The target is a YfiR family protein from Novosphingobium.

Target sequence: MRKPLLLHVLGSVLFAAGPVRAAPVDPNALKAAITLNLIRYIEIPDERGDGTIRLCVRRDLSAASQMARLNGRRLEKRTIAYRSIDDGAATGCDVVMLGEAGRSEVQRYRQQGRVIIGEGAGMLDTGATIGLLRTGNQIRFEINLKAAREAGVTISSKILRLAARVQQ

Starting minibinder sequence: MELLFILEFEHEEKGVWKAYVYKDPENGEYEITIVDEDGETRVTKRVDSAEYTQYEVGEIAFNLALELLE

Backbone model:
Amino acid sequence: MRKPLLLHVLGSVLFAAGPVRAAPVDPNALKAAITLNLIRYIEIPDERGDGTIRLCVRRDLSAASQMARLNGRRLEKRTIAYRSIDDGAATGCDVVMLGEAGRSEVQRYRQQGRVIIGEGAGMLDTGATIGLLRTGNQIRFEINLKAAREAGVTISSKILRLAARVQQ
Amino acid sequence: MELLFILEFEHEEKGVWKAYVYKDPENGEYEITIVDEDGETRVTKRVDSAEYTQYEVGEIAFNLALELLE
């Protein structure tokens, strides 16, 4: 003999507003994280004596808002000082972050800024100090050691040994 | 587990190593897996997603790999 079936009302709809999905990491947030860690291992002379590392980011860079979040981050005895810049205005910068800047822009910023970080294949050939290479969710970096020496900065052997390429 | 990103390191002596960063939606943790050139897992670390942002987990992953590869 089968028991009579009880009719149950499903009342759990209120908390099933749909699955909460973790969004993929914002590529710009990943770039900001990598940039901070690379700067941590670059010795930049404190010529101003104010204990800052001035991180200058082109206003039109897609990563600019995420890079701005690095403002005030402590790096041992130095502090990141974020600055938004316009085309050609990098005087007093310790680090200049460029997106897909061309060769002529890299040389201009090299003359005004100390460390140039750019994104894309072949960035080191333009004279940038550091190249970020992204393929999907994967990021690696390359270092132009000649450009670093010309900028008067010292790059820790720890990150030199981890670069996908070191251009002498 | 949801893969968030991969950091790739290329060491002259130890080859290509990768730090995989995952989000575990069931228990609120991030998982960092450091994988050597041969595809072997060398380190696995979990951190509480209530205490760390994805940004901070990226910093942790970078530094774990650096410690293993220095």
């Amino acid at each position: 003999m089968r028991k009579p079936l009880l009719l149950h009302v499903l009342g759990s709809v209120l908390f099933a507003a749909g699955p909460v999905r973790a969004a993929p990491v914002d590529p710009n947030a990943l770039k900001a994280a990598i940039t901070l860690n690379l700067i941590r291992y670059i010795e930049i002379p404190d010529e101003r004596g104010d204990g800052t590392i001035r991180l200058c980011v082109r206003r039109d860079l897609s990563a600019a808002s995420q890079m701005a979040r690095l403002n005030g981050r402590r790096l041992e005895k130095r502090t990141i000082a974020y600055r938004s810049i316009d085309d050609g205005a990098a005087t007093g910068c310790d680090v200049v972050m460029l997106g897909e800047a061309g060769r002529s822009e890299v040389q201009r910023y090299r003359q005004q800024g100390r460390v140039i970080i750019g994104e894309g294949a072949g960035m080191l050939d333009t004279g940038a100090t550091i190249g970020l290479l992204r393929t999907g969710n994967q990021i690696r970096f390359e270092i132009n050691l000649k450009a670093a020496r010309e900028a008067g900065v010292t790059i820790s052997s720890k990150i030199l040994r981890l670069a996908a390429r070191v251009q002498q | 587990m949801e893969l968030l990103f991969i950091l790739e390191f290329e060491h002259e002596e130890k080859g290509v190593w990768k730090a995989y960063v995952y989000k575990d939606p069931e228990n609120g943790e991030y998982e960092i897996t450091i994988v050597d050139e041969d595809g072997e897992t060398r380190v696995t670390k979990r951190v509480d997603s209530a205490e760390y942002t994805q940004y901070e987990v990226g910093e942790i992953a970078f530094n774990l790999a650096l410690e293993l590869l220095e």

Binding was never measured here, and all structures and outcomes are computed predictions.

## Round 1: K23F and G28N

When introduced into this binder, K23F and G28N are predicted to improve binding. On the binder's second strand, Lys23 has no stable target contact, whereas Phe23 rests against target Ala22. Position 28, on the third strand, has none as glycine or asparagine. The added nonpolar contact may help, but the replacements are not tested separately. Both enter the working design.

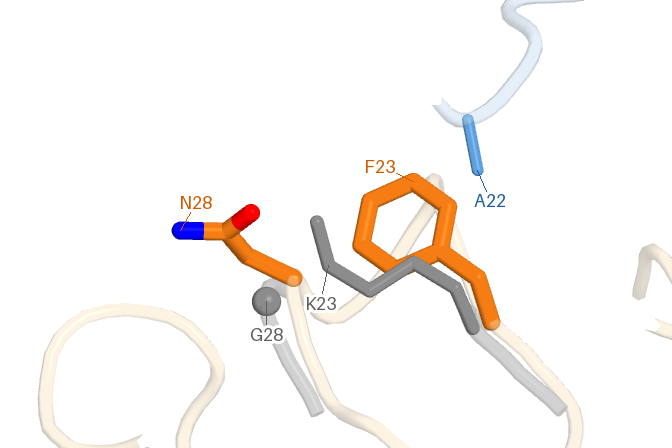
K23F and G28N with target Ala22; in the close-ups, old side chains are gray, new ones orange and target residues blue. Throughout, dashed lines are the polar contacts of just the one model drawn; some don't hold up in repeat predictions, and the text doesn't count them.

## Round 2: L4F

Against the target, the L4F form is modelled to perform worse than the working design. On the binder's first strand, Leu4 meets target Ala22, while the bulkier Phe4 meets Val25 instead. Neighboring binder Phe5 loses target Asn137, suggesting that the ring disturbs the strand's fit. Leu4 stays.

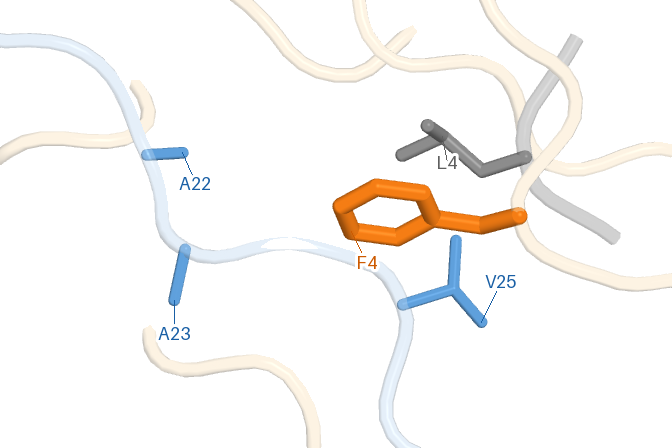
L4F with target Ala22, Ala23 and Val25.

## Round 3: E59Q and L69Y

E59Q with L69Y — predicted call: far worse. In the binder's helix, Glu59 forms a salt bridge with target Arg73 and a backbone hydrogen bond with Asn37, while Leu69 lies against target Leu162. The variant cannot be placed reliably on the target. Lost charge, added bulk or both could be responsible, and neither replacement is kept.

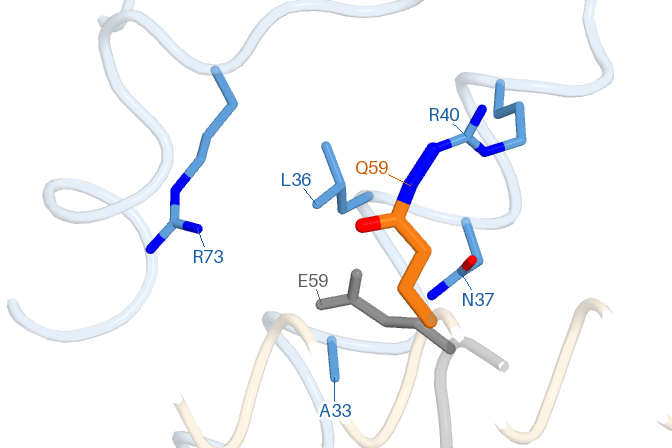
E59Q with target Ala33, Leu36, Asn37, Arg40 and Arg73.

## Round 4: E59K

The model estimates that E59K diminishes binding. Lysine puts a positive charge where binder Glu59 pairs with target Arg73, and the binding mode becomes uncertain. Both replacements tried here remove the acid, so this site probably favors a negative charge. Glu59 stays.

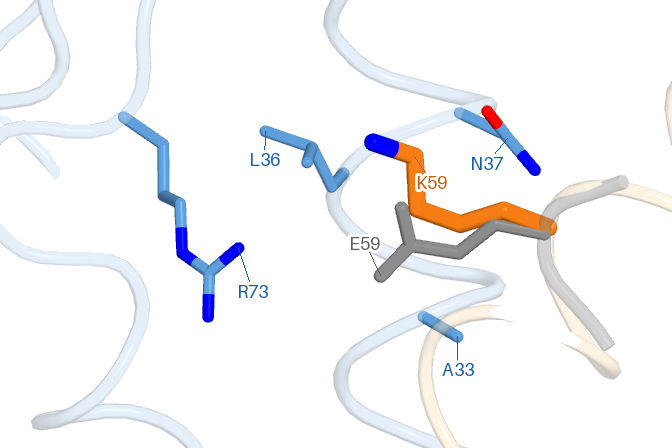
E59K with target Ala33, Leu36, Asn37 and Arg73.

## Round 5: L66F

As far as binding goes, L66F is expected to be detrimental. Leu66, in the binder's helix, sits among target Tyr41, Lys158 and Leu162. Phenylalanine yields no dependable complex, perhaps because its rigid ring is too large for that space. The replacement is dropped.

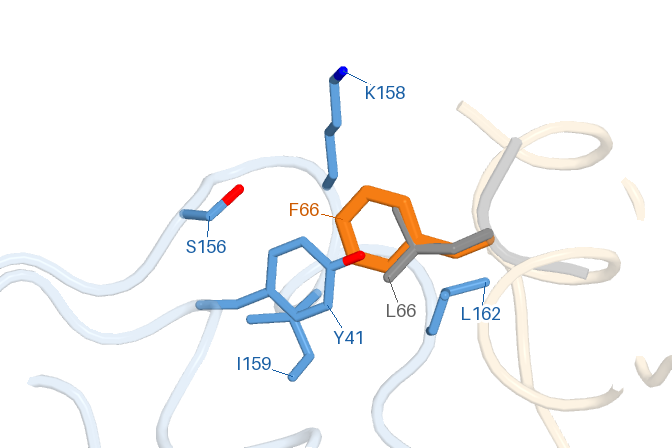
L66F with target Tyr41, Ser156, Lys158, Ile159 and Leu162.

## Round 6: F62L and E70I

Introducing F62L and E70I is predicted to impair binding. Phe62, in the binder's helix, nestles among target Asn37, Leu38, Tyr41, Phe141 and Ile159, and the binder's terminal Glu70 forms a salt bridge with target Lys158. The variant gives up both ring and charge, and its placement is too uncertain to tell which matters. Neither replacement is kept.

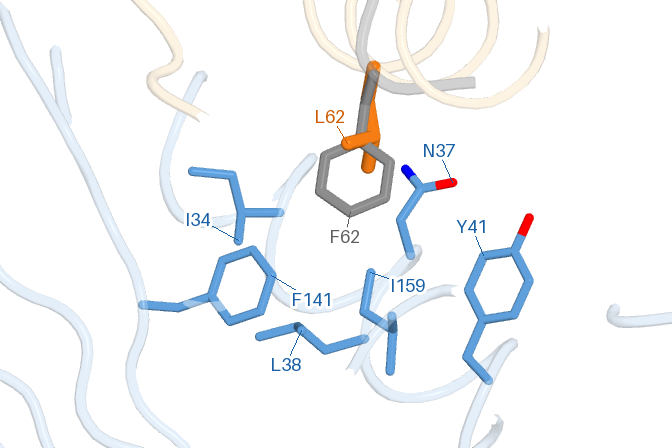
F62L with target Ile34, Asn37, Leu38, Tyr41, Phe141 and Ile159.

## Round 7: E2I and Q54R

The form carrying E2I and Q54R is computed to perform worse than the working design. Binder Glu2, on the first strand, only grazes target Ala22, and binder Gln54, early in the helix, brushes target Ala23, Pro24 and Val25. Such light contacts do not explain why the variant lacks a trustworthy binding mode. Both replacements are dropped.

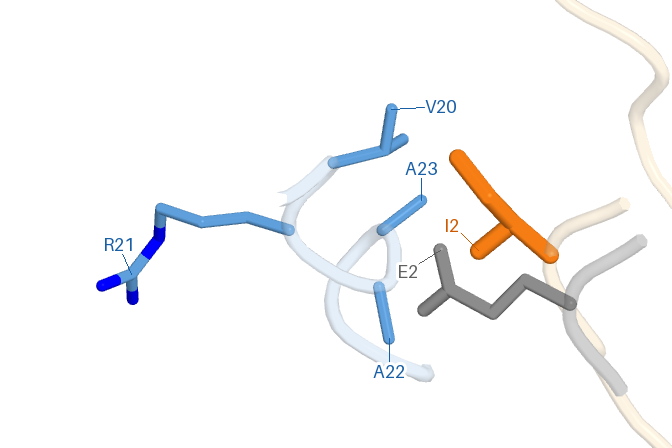
E2I with target Val20, Arg21, Ala22 and Ala23.

## Round 8: F62I

F62I — predicted call: far worse. The model cannot dock the binder convincingly once Phe62 alone is replaced. Isoleucine is still hydrophobic, but like leucine in round 6 it is smaller and lacks a flat face. The pocket around target Tyr41, Phe141 and Ile159 appears to need the ring to fill it, and Phe62 stays.

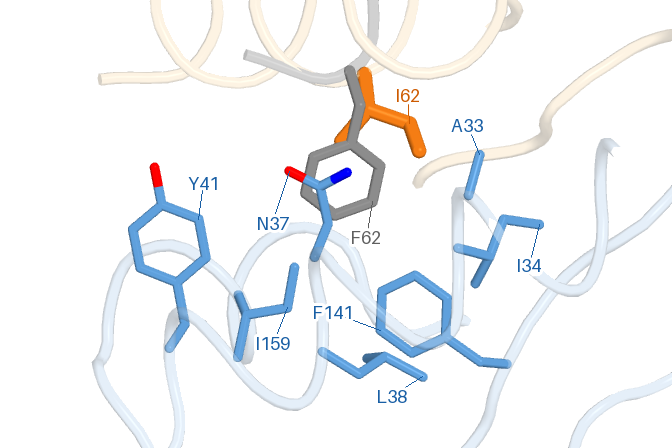
F62I with target Ala33, Ile34, Asn37, Leu38, Tyr41, Phe141 and Ile159.

## Round 9: Y55Q

The model estimates that Y55Q boosts binding. Near the start of the binder's helix, Tyr55 touches target Ala29 and Leu30 and hydrogen-bonds to the Asp26 backbone. Gln55 instead lies along target Ala29, Ala32 and Ala33. Binder Gln54 gains hydrogen bonds to the backbone of target Pro24 and Asp26, and binder Leu7 reaches target Leu30. A slimmer side chain may let the surfaces settle together. Y55Q is carried forward.

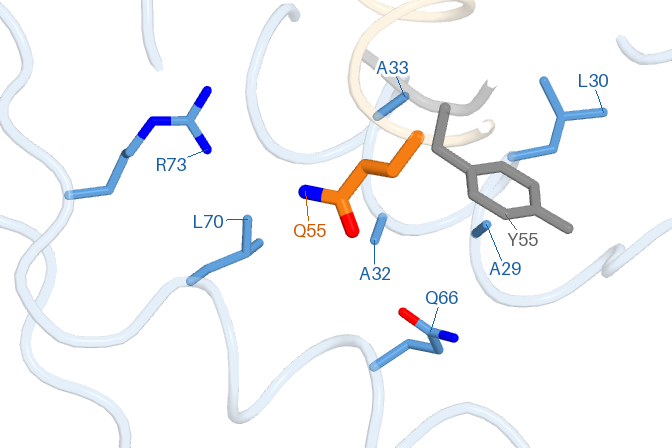
Y55Q with target Ala29, Leu30, Ala32, Ala33, Gln66, Leu70 and Arg73.

## Round 10: E8T

For binding, E8T is predicted to be neutral. On the binder's first strand, Thr8 loses Glu8's salt bridge with target Arg140. It preserves the hydrogen bond to target Gln138, the packing against Gln138 and Arg140, and the backbone pairing with Ile139, which seem to matter more than the charge. Glu8 stays.

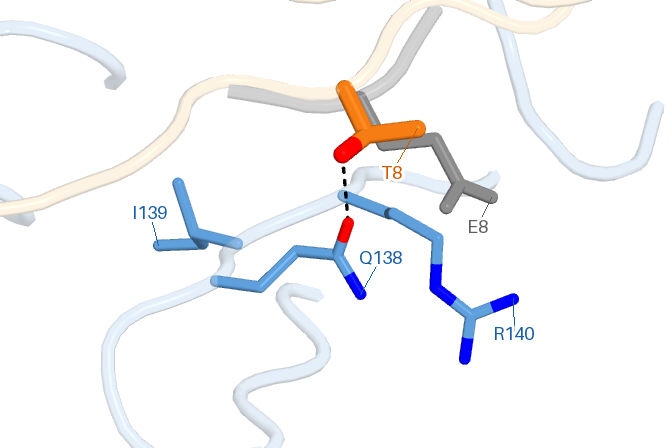
E8T with target Gln138, Ile139 and Arg140.

## Round 11: T53D

When introduced into this binder, T53D is expected to improve binding. In the loop before the binder's helix, Thr53 has no lasting target contact, while Asp53 forms a salt bridge with target Arg69. Binder Gln55 also gains hydrogen bonds to Arg69 and the backbone of target Gln66. Either the charge pair or this local rearrangement could supply the gain. T53D joins the working design.

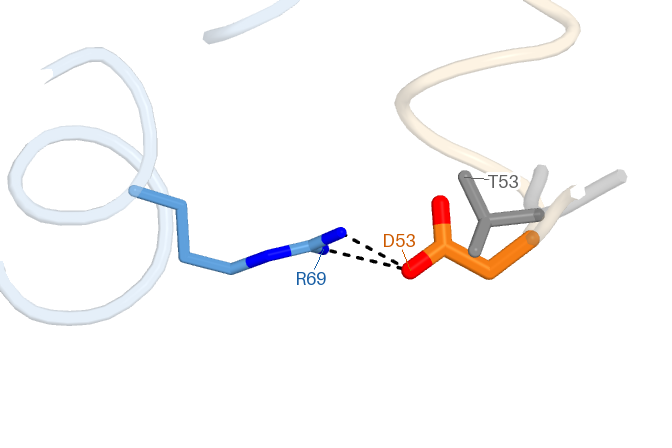
T53D with target Arg69.

## Round 12: H11F

Against the target, the H11F form is modelled to perform far worse than the working design. His11, in the loop after the binder's first strand, rests against target Arg161 and Leu162. Phe11 only skims Arg161, and binder Leu7 loses target Leu30. The smaller, polar ring may suit this spot better, though the contacts hardly explain so large a drop. His11 stays.

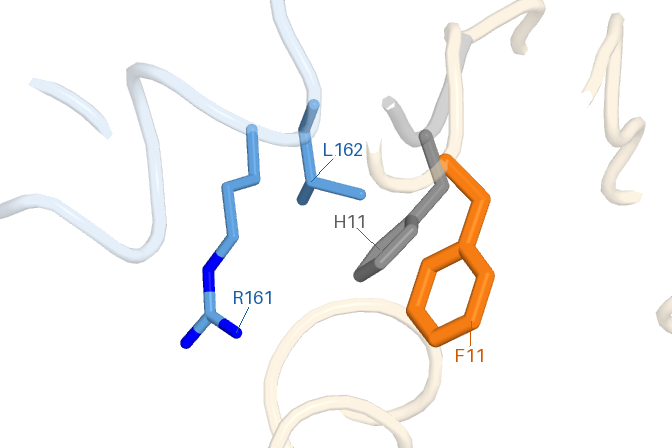
H11F with target Arg161 and Leu162.

## Round 13: E10H

E10H — predicted call: better. At the end of the binder's first strand, His10 keeps Glu10's backbone hydrogen bond with target Leu162 and adds contact with Ala164. Binder Phe62 also regains target Ile159. The ring may cover this small nonpolar patch better than a carboxylate does. E10H is carried forward.

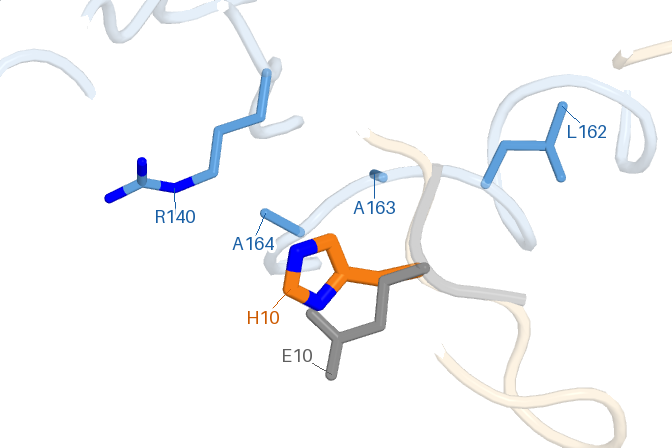
E10H with target Arg140, Leu162, Ala163 and Ala164.

## Round 14: N63E and L66V

The model estimates that N63E with L66V boosts binding. In the binder's helix, Asn63 hydrogen-bonds to target Asn37. The longer, charged Glu63 instead lies against target Arg40 and Tyr41, with a salt bridge to the first and a hydrogen bond to the second. Binder Val66 keeps Leu66's contacts with target Tyr41 and Lys158 but loses Leu162. The new polar contacts are a plausible source of the gain, although neither replacement is isolated. Both are kept.

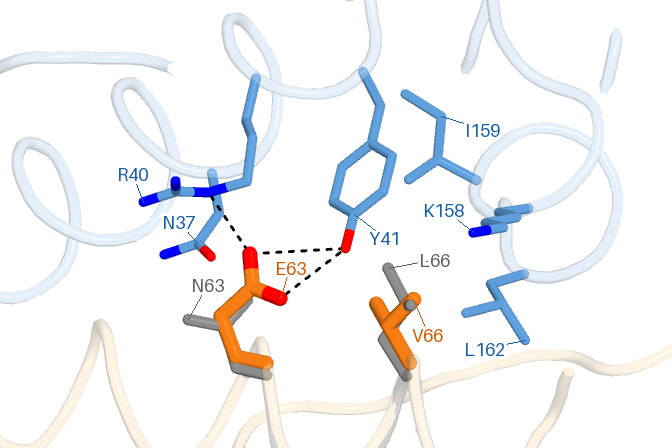
L66V and N63E with target Asn37, Arg40, Tyr41, Lys158, Ile159 and Leu162.

## Round 15: P25L and D53W

As far as binding goes, P25L with D53W is predicted to be detrimental. Binder Pro25, in a loop, touches target Val20, which Leu25 does not. Binder Trp53 trades Asp53's salt bridge for a glancing contact with target Arg69, and binder Gln55 loses its hydrogen bonds to target Gln66 and Arg69. Either an altered loop or the bulky indole could be responsible. Neither replacement is kept.

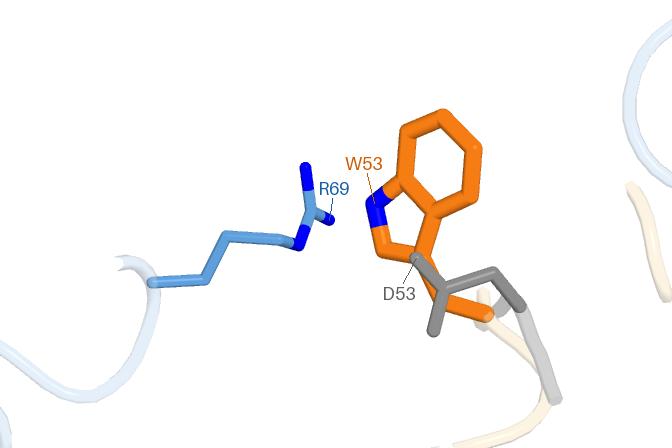
D53W with target Arg69.

## Round 16: L7I

In this binder, L7I has no predicted effect on binding. On the first strand, Ile7 keeps Leu7's contacts with target Leu30 and Ile34 and adds Ile139, while binder Phe62 loses target Ile159. This hydrophobic patch seems to accept either isomer. Leu7 stays.

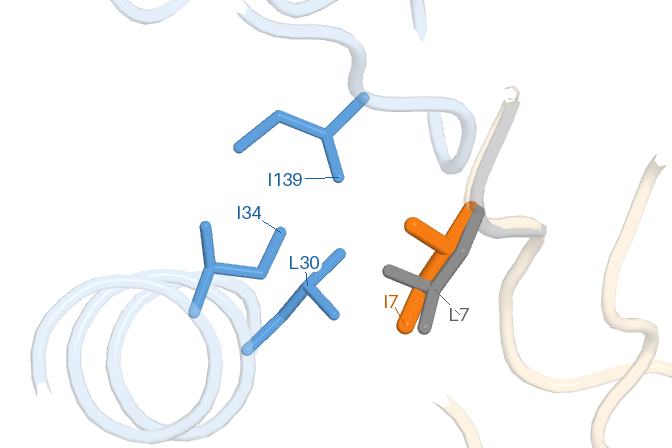
L7I with target Leu30, Ile34 and Ile139.

## Round 17: Q55L

The Q55L form is computed to perform on a par with the working design. Binder Leu55 still covers target Ala29, Ala32 and Ala33, and exchanges glutamine's hydrogen bonds for packing against Arg69 and Leu70. Taken with round 9, this suggests that moderate size matters more here than polarity. Gln55 stays.

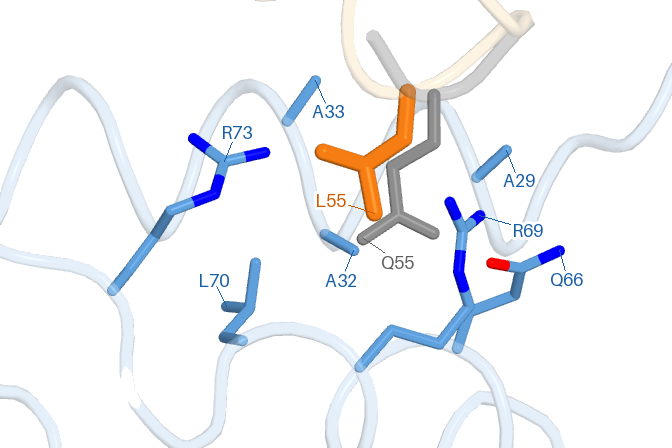
Q55L with target Ala29, Ala32, Ala33, Gln66, Arg69, Leu70 and Arg73.

## Round 18: E70T

E70T — predicted call: no difference. At the binder's C-terminus, Thr70 loses Glu70's salt bridge with target Lys158 but still touches that residue and adds Leu162. The charge appears dispensable, which hints that F62L contributes to the loss in round 6. Glu70 stays.

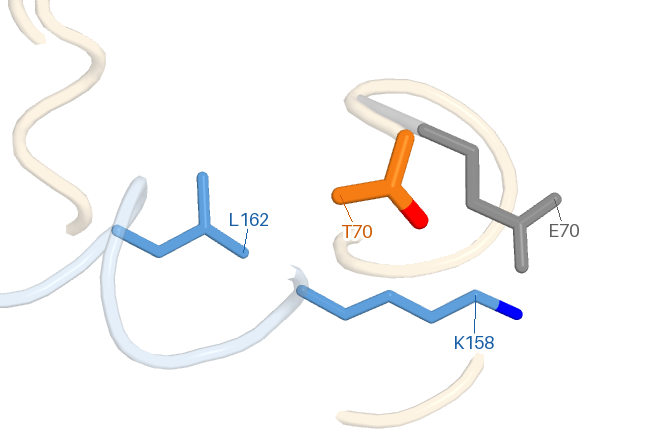
E70T with target Lys158 and Leu162.

## Round 19: D53N

The model estimates that D53N does not change binding. Binder Asn53 loses the salt bridge with target Arg69 and has no persistent target contact, yet binder Gln55 keeps its hydrogen bonds. The gain in round 11 may therefore owe less to charge than to a local arrangement that both aspartate and asparagine support. Asp53 stays.

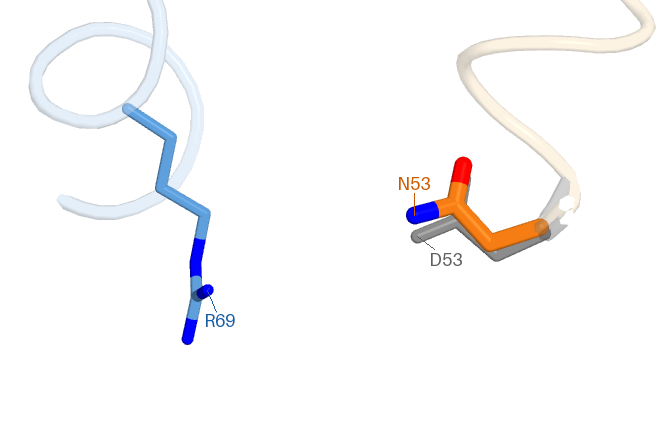
D53N with target Arg69.

## The resulting design

The best design overall is the one from round 14, carrying E10H, K23F, G28N, T53D, Y55Q, N63E and L66V. It is predicted to bind far better than the starting binder, with a confidently modelled interface.

Final sequence: MELLFILEFHHEEKGVWKAYVYFDPENNEYEITIVDEDGETRVTKRVDSAEYDQQEVGEIAFELAVELLE

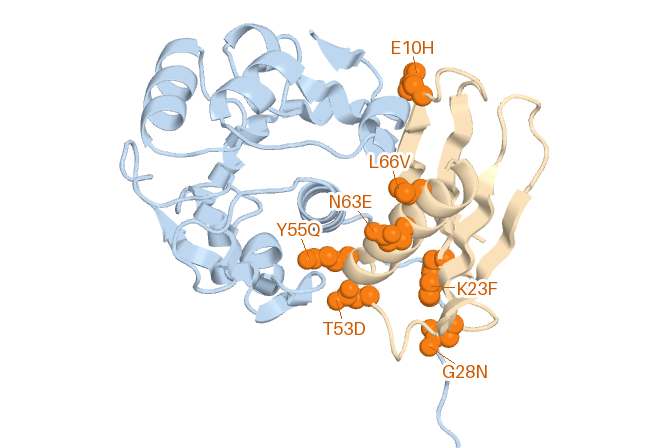
The whole final complex, with the target pale blue, the binder pale orange and side chains that differ from the start as orange spheres.

## What this target wants

The predictions favor a binder that presents a strand and a helix. The strand pairs through its backbone with target Asn137, Ile139 and Leu162, and lays hydrophobic side chains on the target: Leu4 on Val25, Phe5 on Leu30, leucine or isoleucine at 7 on Leu30 and Ile34, and Phe9 on Phe141 and Leu162. Histidine is favored at binder positions 10 and 11.

On the helix, the predictions favor the aromatic ring of binder Phe62 in the pocket by target Phe141 and Ile159, and an acid at 59 facing target Arg73. Position 55 suits a medium-sized side chain, glutamine or leucine, and position 66 an aliphatic one. Binder Glu63, facing target Arg40 and Tyr41, and Phe23, on target Ala22, are favored only as parts of paired replacements. Aspartate or asparagine suits position 53, and the salt bridges from binder positions 8, 53 and 70 each appear optional.

The predictions argue against phenylalanine at binder positions 4, 11 and 66, tyrosine at 55, a positive charge at 59, and a smaller aliphatic side chain in place of Phe62.